The target is TraE, from Gammaproteobacteria.

Target sequence: MVQVFSKETIVTIQPFTLTEEAWVTKNNASQSYKEAWGFAFAQLLGNVTPGTVDFVKERITPLLSPSIYQDVIDAIEIQAQQIKNDRVTMRFEPRFVEYEPKSDKVFVYGYSYVKGASSNEERSERSYEFAIKISNYAPVLDYIDTYVGKPRTKTVLEQLQRKEENRRKHEEQR

Starting minibinder: SELEEIMAVIYPIVRAKVNARFPDKSEAEREKIIKQQMSILKFLVTQFLEYRDFLYRNNGGKPRQ

This is the structural model for those sequences.
Amino acid sequence: MVQVFSKETIVTIQPFTLTEEAWVTKNNASQSYKEAWGFAFAQLLGNVTPGTVDFVKERITPLLSPSIYQDVIDAIEIQAQQIKNDRVTMRFEPRFVEYEPKSDKVFVYGYSYVKGASSNEERSERSYEFAIKISNYAPVLDYIDTYVGKPRTKTVLEQLQRKEENRRKHEEQR
Amino acid sequence: SELEEIMAVIYPIVRAKVNARFPDKSEAEREKIIKQQMSILKFLVTQFLEYRDFLYRNNGGKPRQ
């Protein structure tokens, strides 16, 4: 049996070489540990083909809560079937990983390339956001989001809000 | 938006299932689970809508709005 059904010992989604000391406890982990998992999650979710989508599904499923496991699995199966039927491939080239202490989120930014059977490949900037909590020494996805463009960190959002407030005040001539 | 409409339909379903699955957890604990699951489902729906729109835009079909 291929290690696909083994727990976390399937190394294909293990974090890459860490640049700083990484640690994990029963309920907490270092920034570098969370960054490594965020990077691994982005690589797993961002690189999908008709031939690999079932494997990707199998790897992400254990990270989900058991409480709505079947409902989420149903949604994943619909997406997987669409990818197979329409022969969609997606590739993600990561550029950087950033941890924001204020929000306790990991952001992974890079370029996404999507291609269908008719062969026009589209390239876009893409960010993934993850809130990674530790439960019994294991990572759990507490939050996930993705969007086109650069990371929308709390710092960036606050800067944009301040800039918009200043522009509005100048228009009001106060 | 279509995403917001879909998520609004999904939310009461997820809430009912989490409440039924974990009747002994506090309301605050169940709300955390609901929030986590909703973010995962939102991610999946987002990917689905983006793939659908891509296919209609770039594979000779007409985009759905």

All structures and binding outcomes described here are computed predictions, and none has been measured in an experiment.

## Round 1: Leu44→Ile

In our computational screen, the binder edit Leu44→Ile is predicted to leave binding about the same. Leu44, in the binder's second helix, rests against the target's Ile76. Isoleucine keeps its size and hydrophobicity, which may explain the tolerance, although the variant cannot be placed on the target reliably. The starting design remains the baseline, the best design so far, on which the next edit is made.

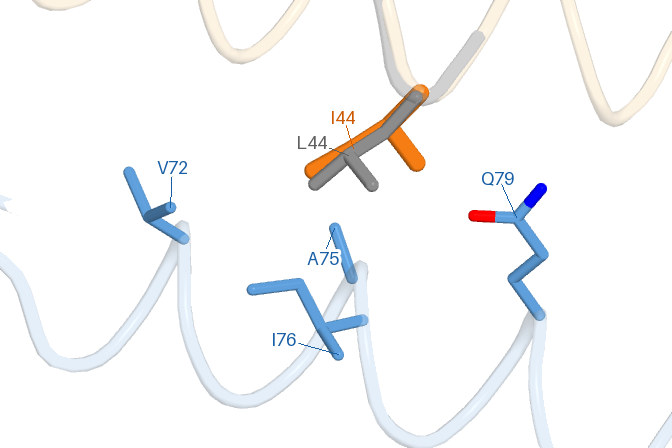
Leu44→Ile, with the old side chain in gray, the new one in orange, and target residues Val72, Ala75, Ile76 and Gln79 in blue. Only one of the repeated predictions is pictured each time, with dashes for its possible hydrogen bonds; a bond that most other predictions lack is treated as absent in the text.

## Round 2: Phe54→His

When Phe54→His is introduced into the baseline, predicted binding weakens. Phe54 lies late in the second helix, against the target's Val114, Lys115, Gly116 and Glu122. The variant's own contacts are uncertain, but a smaller, more polar ring probably covers the nonpolar parts of this patch less well. The edit is dropped.

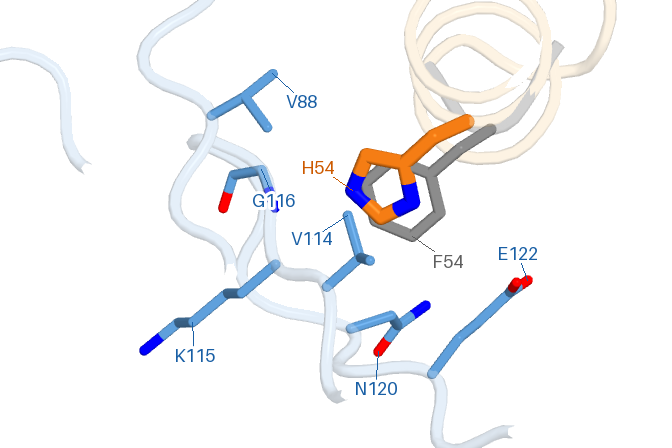
Phe54→His, overlaid on the baseline pose, near target residues Val114, Lys115, Gly116 and Glu122.

## Round 3: Lys17→Asn and Phe43→Leu

The binder with Lys17→Asn and Phe43→Leu is a weaker predicted hit than the baseline. Lys17, in the first helix, forms a salt bridge with the target's Asp71, while Phe43, in the second, sits among the target's Leu45, Tyr128, Ile144 and Thr146. Asparagine removes the charge and leucine removes the aromatic ring. Either loss could be responsible, and neither edit is kept.

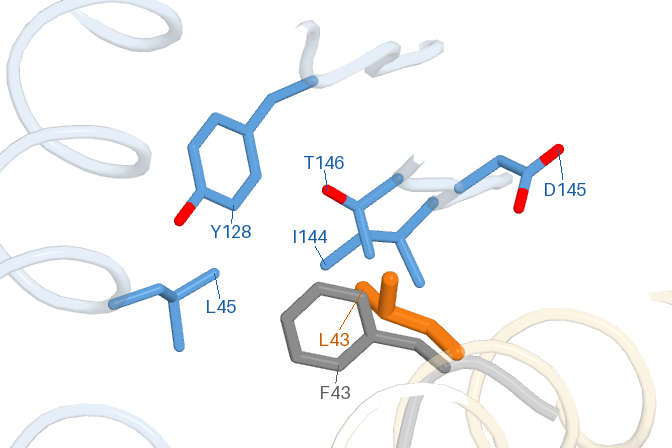
Phe43→Leu, overlaid on the baseline pose, among target residues Leu45, Tyr128, Ile144 and Thr146.

## Round 4: Asn59→Met

For the Asn59→Met variant, the computed verdict is that the edit is inconsequential. Asn59, in the loop after the second helix, only grazes the target's Ser118, and methionine finds no lasting partner. Elsewhere, the binder's Val14 gains contact with the target's Tyr69, and its Arg21 with the target's Ile68, without evident benefit. The baseline stands.

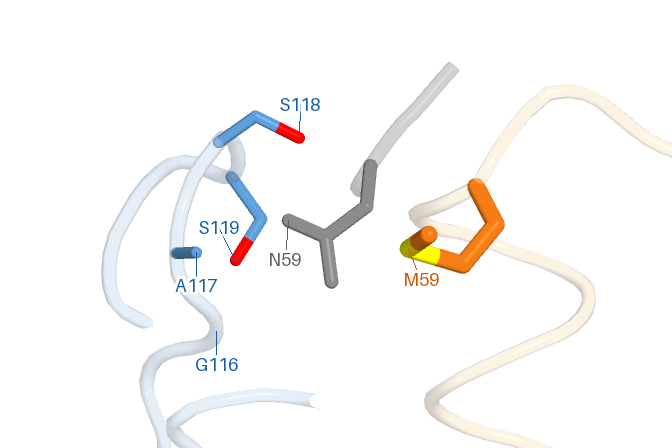
Asn59→Met beside target residues Gly116, Ala117, Ser118 and Ser119.

## Round 5: Phe54→Glu

Binding after Phe54→Glu is predicted to be reduced. The edit replaces the ring covering the target's Val114 to Gly116 with a carboxylate, which would lie near the target's Glu122. Lost packing and charge repulsion are both plausible causes, though there is no dependable structure of the variant to show either. Phe54 stays.

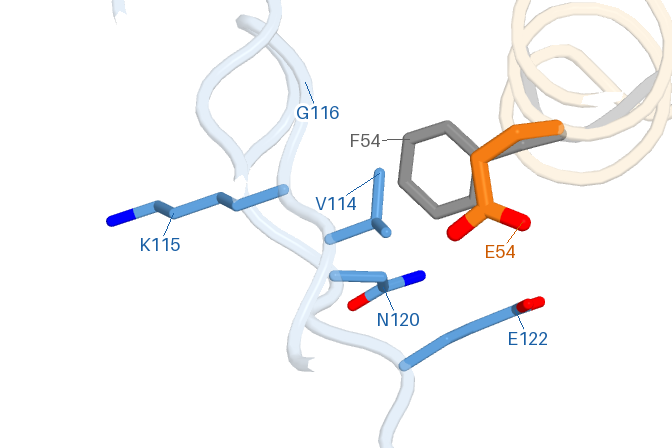
Phe54→Glu, superimposed on the baseline pose, with target residues Val114, Lys115, Gly116 and Glu122.

## Round 6: Ser39→Asp

Judged against the baseline, the Ser39→Asp variant's modelled hold on the target is looser. Ser39, in the second helix, touches the target's Tyr143, on a strand that also carries Asp142 and Asp145. The new side chain's position is unresolved, but a larger, negatively charged residue may be a poor match for this acidic strand. The edit is discarded.

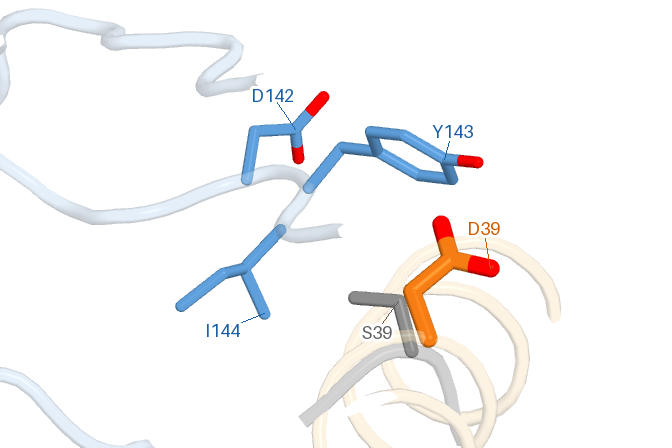
Ser39→Asp, overlaid on the baseline pose, beside target residues Asp142, Tyr143 and Ile144.

## Round 7: Arg52→Tyr

Our screen predicts that Arg52→Tyr weakens binding. Arg52, in the second helix, has no persistent partner on the target, and the variant settles into no clear binding arrangement, so the contacts do not explain the result. The baseline keeps its arginine.

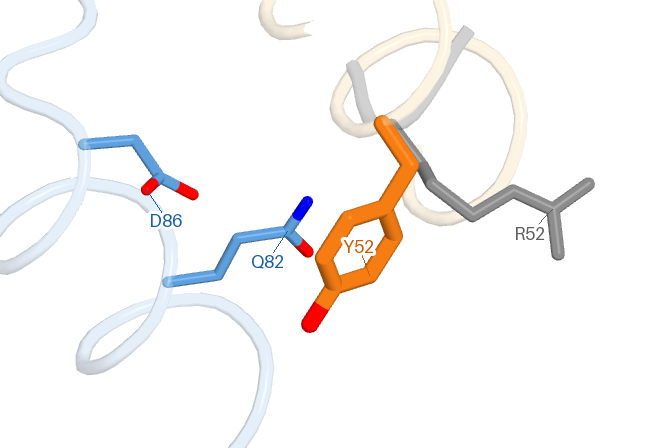
Arg52→Tyr, superimposed on the baseline pose, with target residues Gln82 and Asp86.

## Round 8: Val18→Ser and Asn59→Asp

When Val18→Ser and Asn59→Asp enter the baseline together, predicted binding improves. Val18, in the first helix, only brushes the target's Ile68, whereas Ser18 makes a backbone hydrogen bond to the target's Tyr69. In the binder's terminal loop, Asp59 gives up the faint contact with the target's Ser118. The binder's Lys17 and Arg21 also come to rest against Tyr69, and its Gln36 shifts a hydrogen bond from the target's Leu141 backbone to Asp142.

A smaller residue at position 18 may let the first helix settle differently, but neither edit is tested alone, so the credit cannot be assigned. Both are carried into the new baseline.

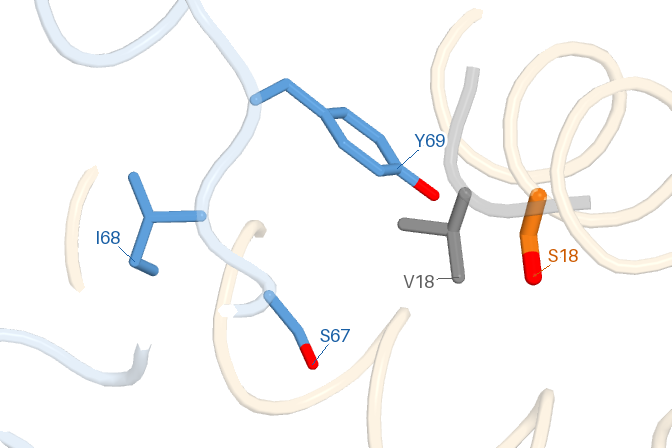
Val18→Ser next to target residues Ser67, Ile68 and Tyr69.

## Round 9: Phe43→Ile

The computed verdict on Phe43→Ile is strongly detrimental. Phe43 occupies the largely hydrophobic site formed by the target's Leu45, Tyr128, Ile144 and Thr146. Although the variant's geometry is uncertain, a shorter, β-branched side chain probably cannot fill the space taken by the ring. This agrees with the loss in round 3, where leucine stands at this position, and suggests that hydrophobicity alone is insufficient. Phe43 is retained.

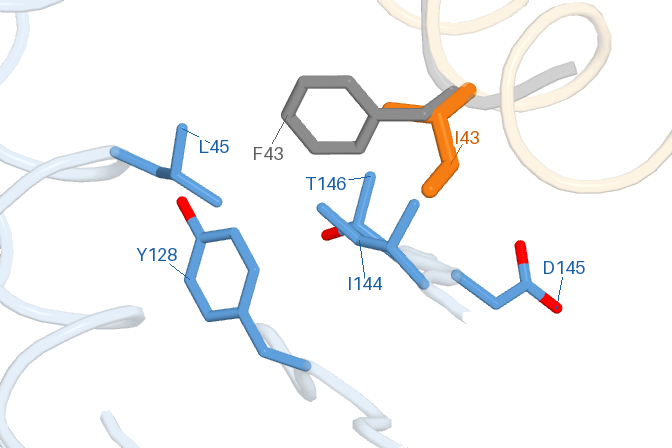
Phe43→Ile, overlaid on the baseline pose, among target residues Leu45, Tyr128, Ile144 and Thr146.

## Round 10: Gln37→Arg

Binding after Gln37→Arg is expected to be greatly reduced. In the baseline, Gln37 of the second helix hydrogen bonds to the target's backbone at Ser67 and Tyr69 and nestles against its Ile68, Tyr69 and Val72. Such bonds depend on precise reach and orientation, which the longer, charged arginine probably cannot reproduce. No trustworthy complex emerges, and the edit is dropped.

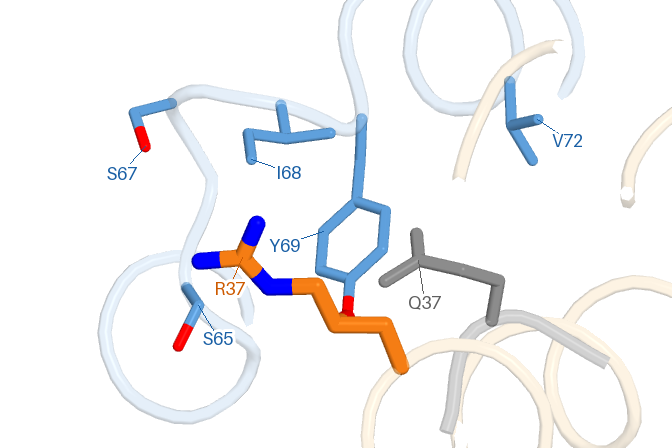
Gln37→Arg with target residues Ser65, Ser67, Ile68, Tyr69 and Val72.

## Round 11: Gln37→Arg and Phe48→Tyr

Compared with the baseline, the variant with Gln37→Arg and Phe48→Tyr has a far looser predicted hold. Phe48, in the second helix, leans on the target's Gln82, and tyrosine adds a hydroxyl to that ring. Because Gln37→Arg alone already produces a large loss, this round says little about tyrosine at position 48. Neither edit is adopted.

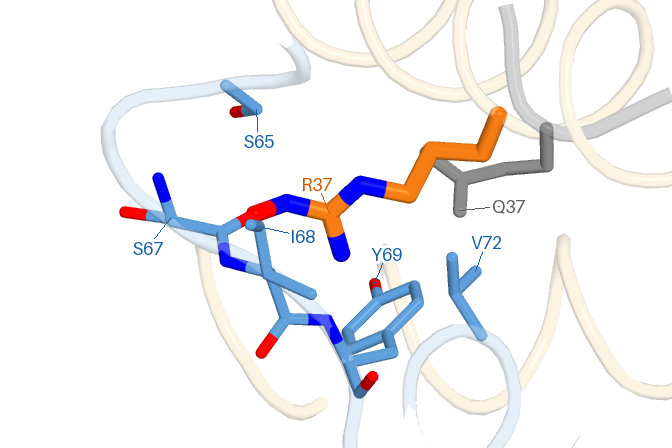
Gln37→Arg in the double variant, near target residues Ser67, Ile68, Tyr69 and Val72.

## Round 12: Asn58→Tyr

In our screen, Asn58→Tyr is predicted to weaken binding sharply. Asn58, at the end of the second helix, touches the target's Ser119 and hydrogen bonds to its Glu122. Tyrosine cannot be located with confidence, but its bulky ring would hold a polar group much farther out, probably forfeiting that bond. The baseline is unchanged.

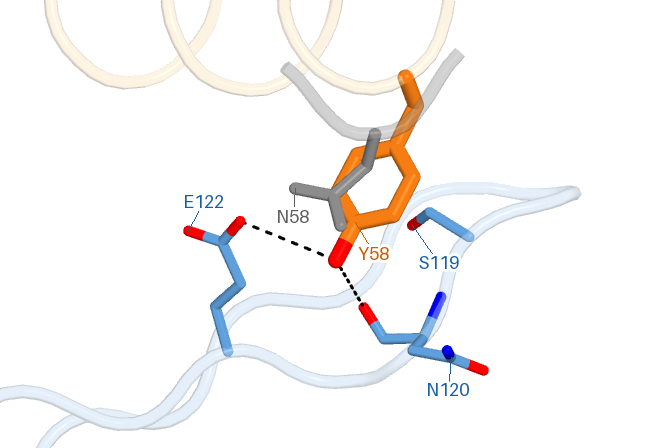
Asn58→Tyr beside target residues Ser119, Asn120 and Glu122.

## Round 13: Phe54→Ala

When Phe54→Ala is introduced, modelled binding is much weaker. Alanine suits a helix, but its methyl group offers little surface to the target's Val114, Lys115, Gly116 and Glu122. Since histidine and glutamate also do worse here, the simplest inference is that this patch favors a large nonpolar ring. Phe54 is again kept.

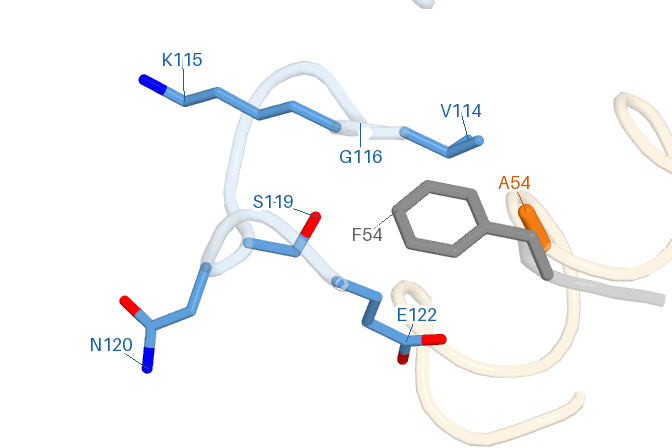
Phe54→Ala with target residues Val114, Lys115, Gly116 and Glu122.

## Round 14: Ile40→Met and Phe48→Leu

The binder with Ile40→Met and Phe48→Leu is a far weaker predicted hit than the baseline. Both positions are in the second helix, where Ile40 fits against the target's Leu64, Ile68 and Val72, and Phe48 meets its Gln82. Flexible methionine may fit the hydrophobic patch less snugly, or leucine may suit the polar Gln82 poorly. The two effects cannot be separated, and both edits are set aside.

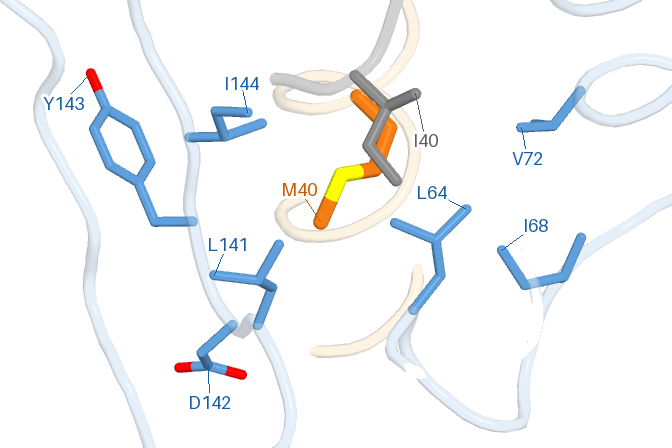
Ile40→Met among target residues Leu64, Ile68, Val72 and Leu141 to Ile144.

## Round 15: Phe48→His

The computed verdict on Phe48→His is strongly beneficial. Whereas Phe48 presses against the target's Gln82, His48 only skims Gln79 and Gln82. Elsewhere, the binder's Val14 gains a backbone hydrogen bond to the target's Tyr69, and its Gln36 loses packing against the target's Asp142.

A smaller, polar ring may be more compatible with two glutamines, although such light contacts do not account for the size of the gain. The same substitution is unfavorable at position 54, which shows how much its value depends on the surroundings. His48 joins the baseline.

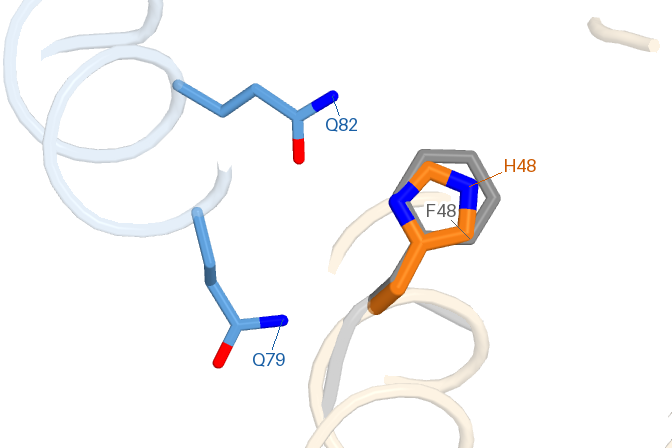
Phe48→His next to target residues Gln79 and Gln82.

## Round 16: Tyr51→Ile

Binding after Tyr51→Ile is predicted to improve. Tyr51, in the second helix, contacts the target's Ile83 and Val88, and isoleucine keeps only Val88. The binder's Gln36 gains packing against the target's Ile68 and Asp142, and its Gln37 against the target's Asp71, while its Val14 and Lys17 release the target's Tyr69. A compact aliphatic residue may suit Val88 and allow the second helix to seat better along its length. The edit is carried forward.

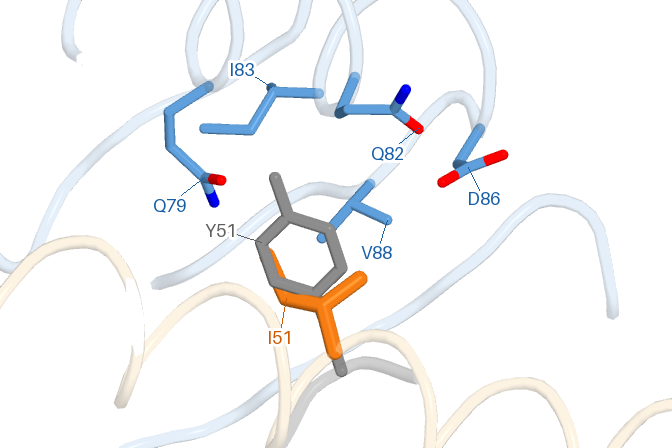
Tyr51→Ile with target residues Gln79, Gln82, Ile83, Asp86 and Val88.

## The resulting design and the preferences of TraE

The best design overall combines Val18→Ser, Phe48→His, Tyr51→Ile and Asn59→Asp. It is predicted to bind far better than the starting design, and its interface is modelled with confidence.

Final sequence: SELEEIMAVIYPIVRAKSNARFPDKSEAEREKIIKQQMSILKFLVTQHLEIRDFLYRNDGGKPRQ

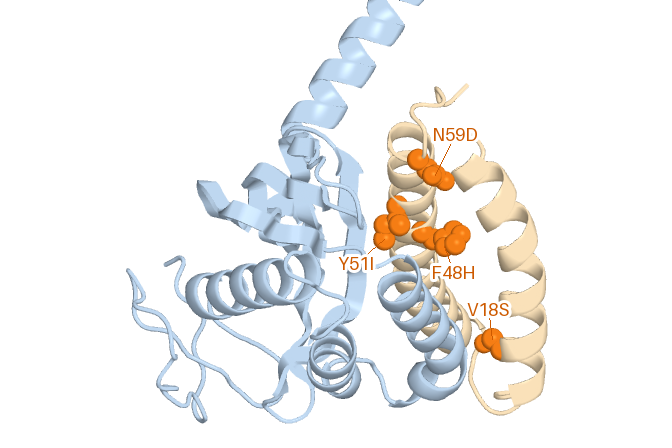
The whole final complex, with the target in pale blue, the binder in pale orange, and side chains that differ from the start as orange spheres.

The predictions favor a binder whose second helix carries most of the interface. At its hydrophobic center, Ile40 and Leu41 meet the target's Val72, Leu44 meets its Ala75 and Ile76, and Phe43 fills the site beside its Tyr128. Phenylalanine is preferred over every alternative tried at binder positions 43 and 54, whereas position 44 appears to tolerate isoleucine. Large aromatic residues are not favored everywhere, since histidine does better at 48, beside the target's Gln82, and isoleucine at 51, against its Val88.

Around this center, the predictions favor keeping neutral polar side chains of suitable length at the binder's Gln37, Ser39 and Asn58. Salt bridges also join the binder's Arg21, Lys42, Glu50 and Arg57 to the target's Asp71, Asp145, Arg126 and Glu122, respectively, although no round tests them. The binder's Ser18 and Asp59 are supported only as a pair, and its Arg52 is preferred to tyrosine for reasons the contacts do not reveal.

On this computed evidence, a binder should avoid smaller or more polar replacements for the rings at 43 and 54, arginine at 37, aspartate at 39 beside the target's acidic strand, tyrosine at 58, and the combination of methionine at 40 with leucine at 48.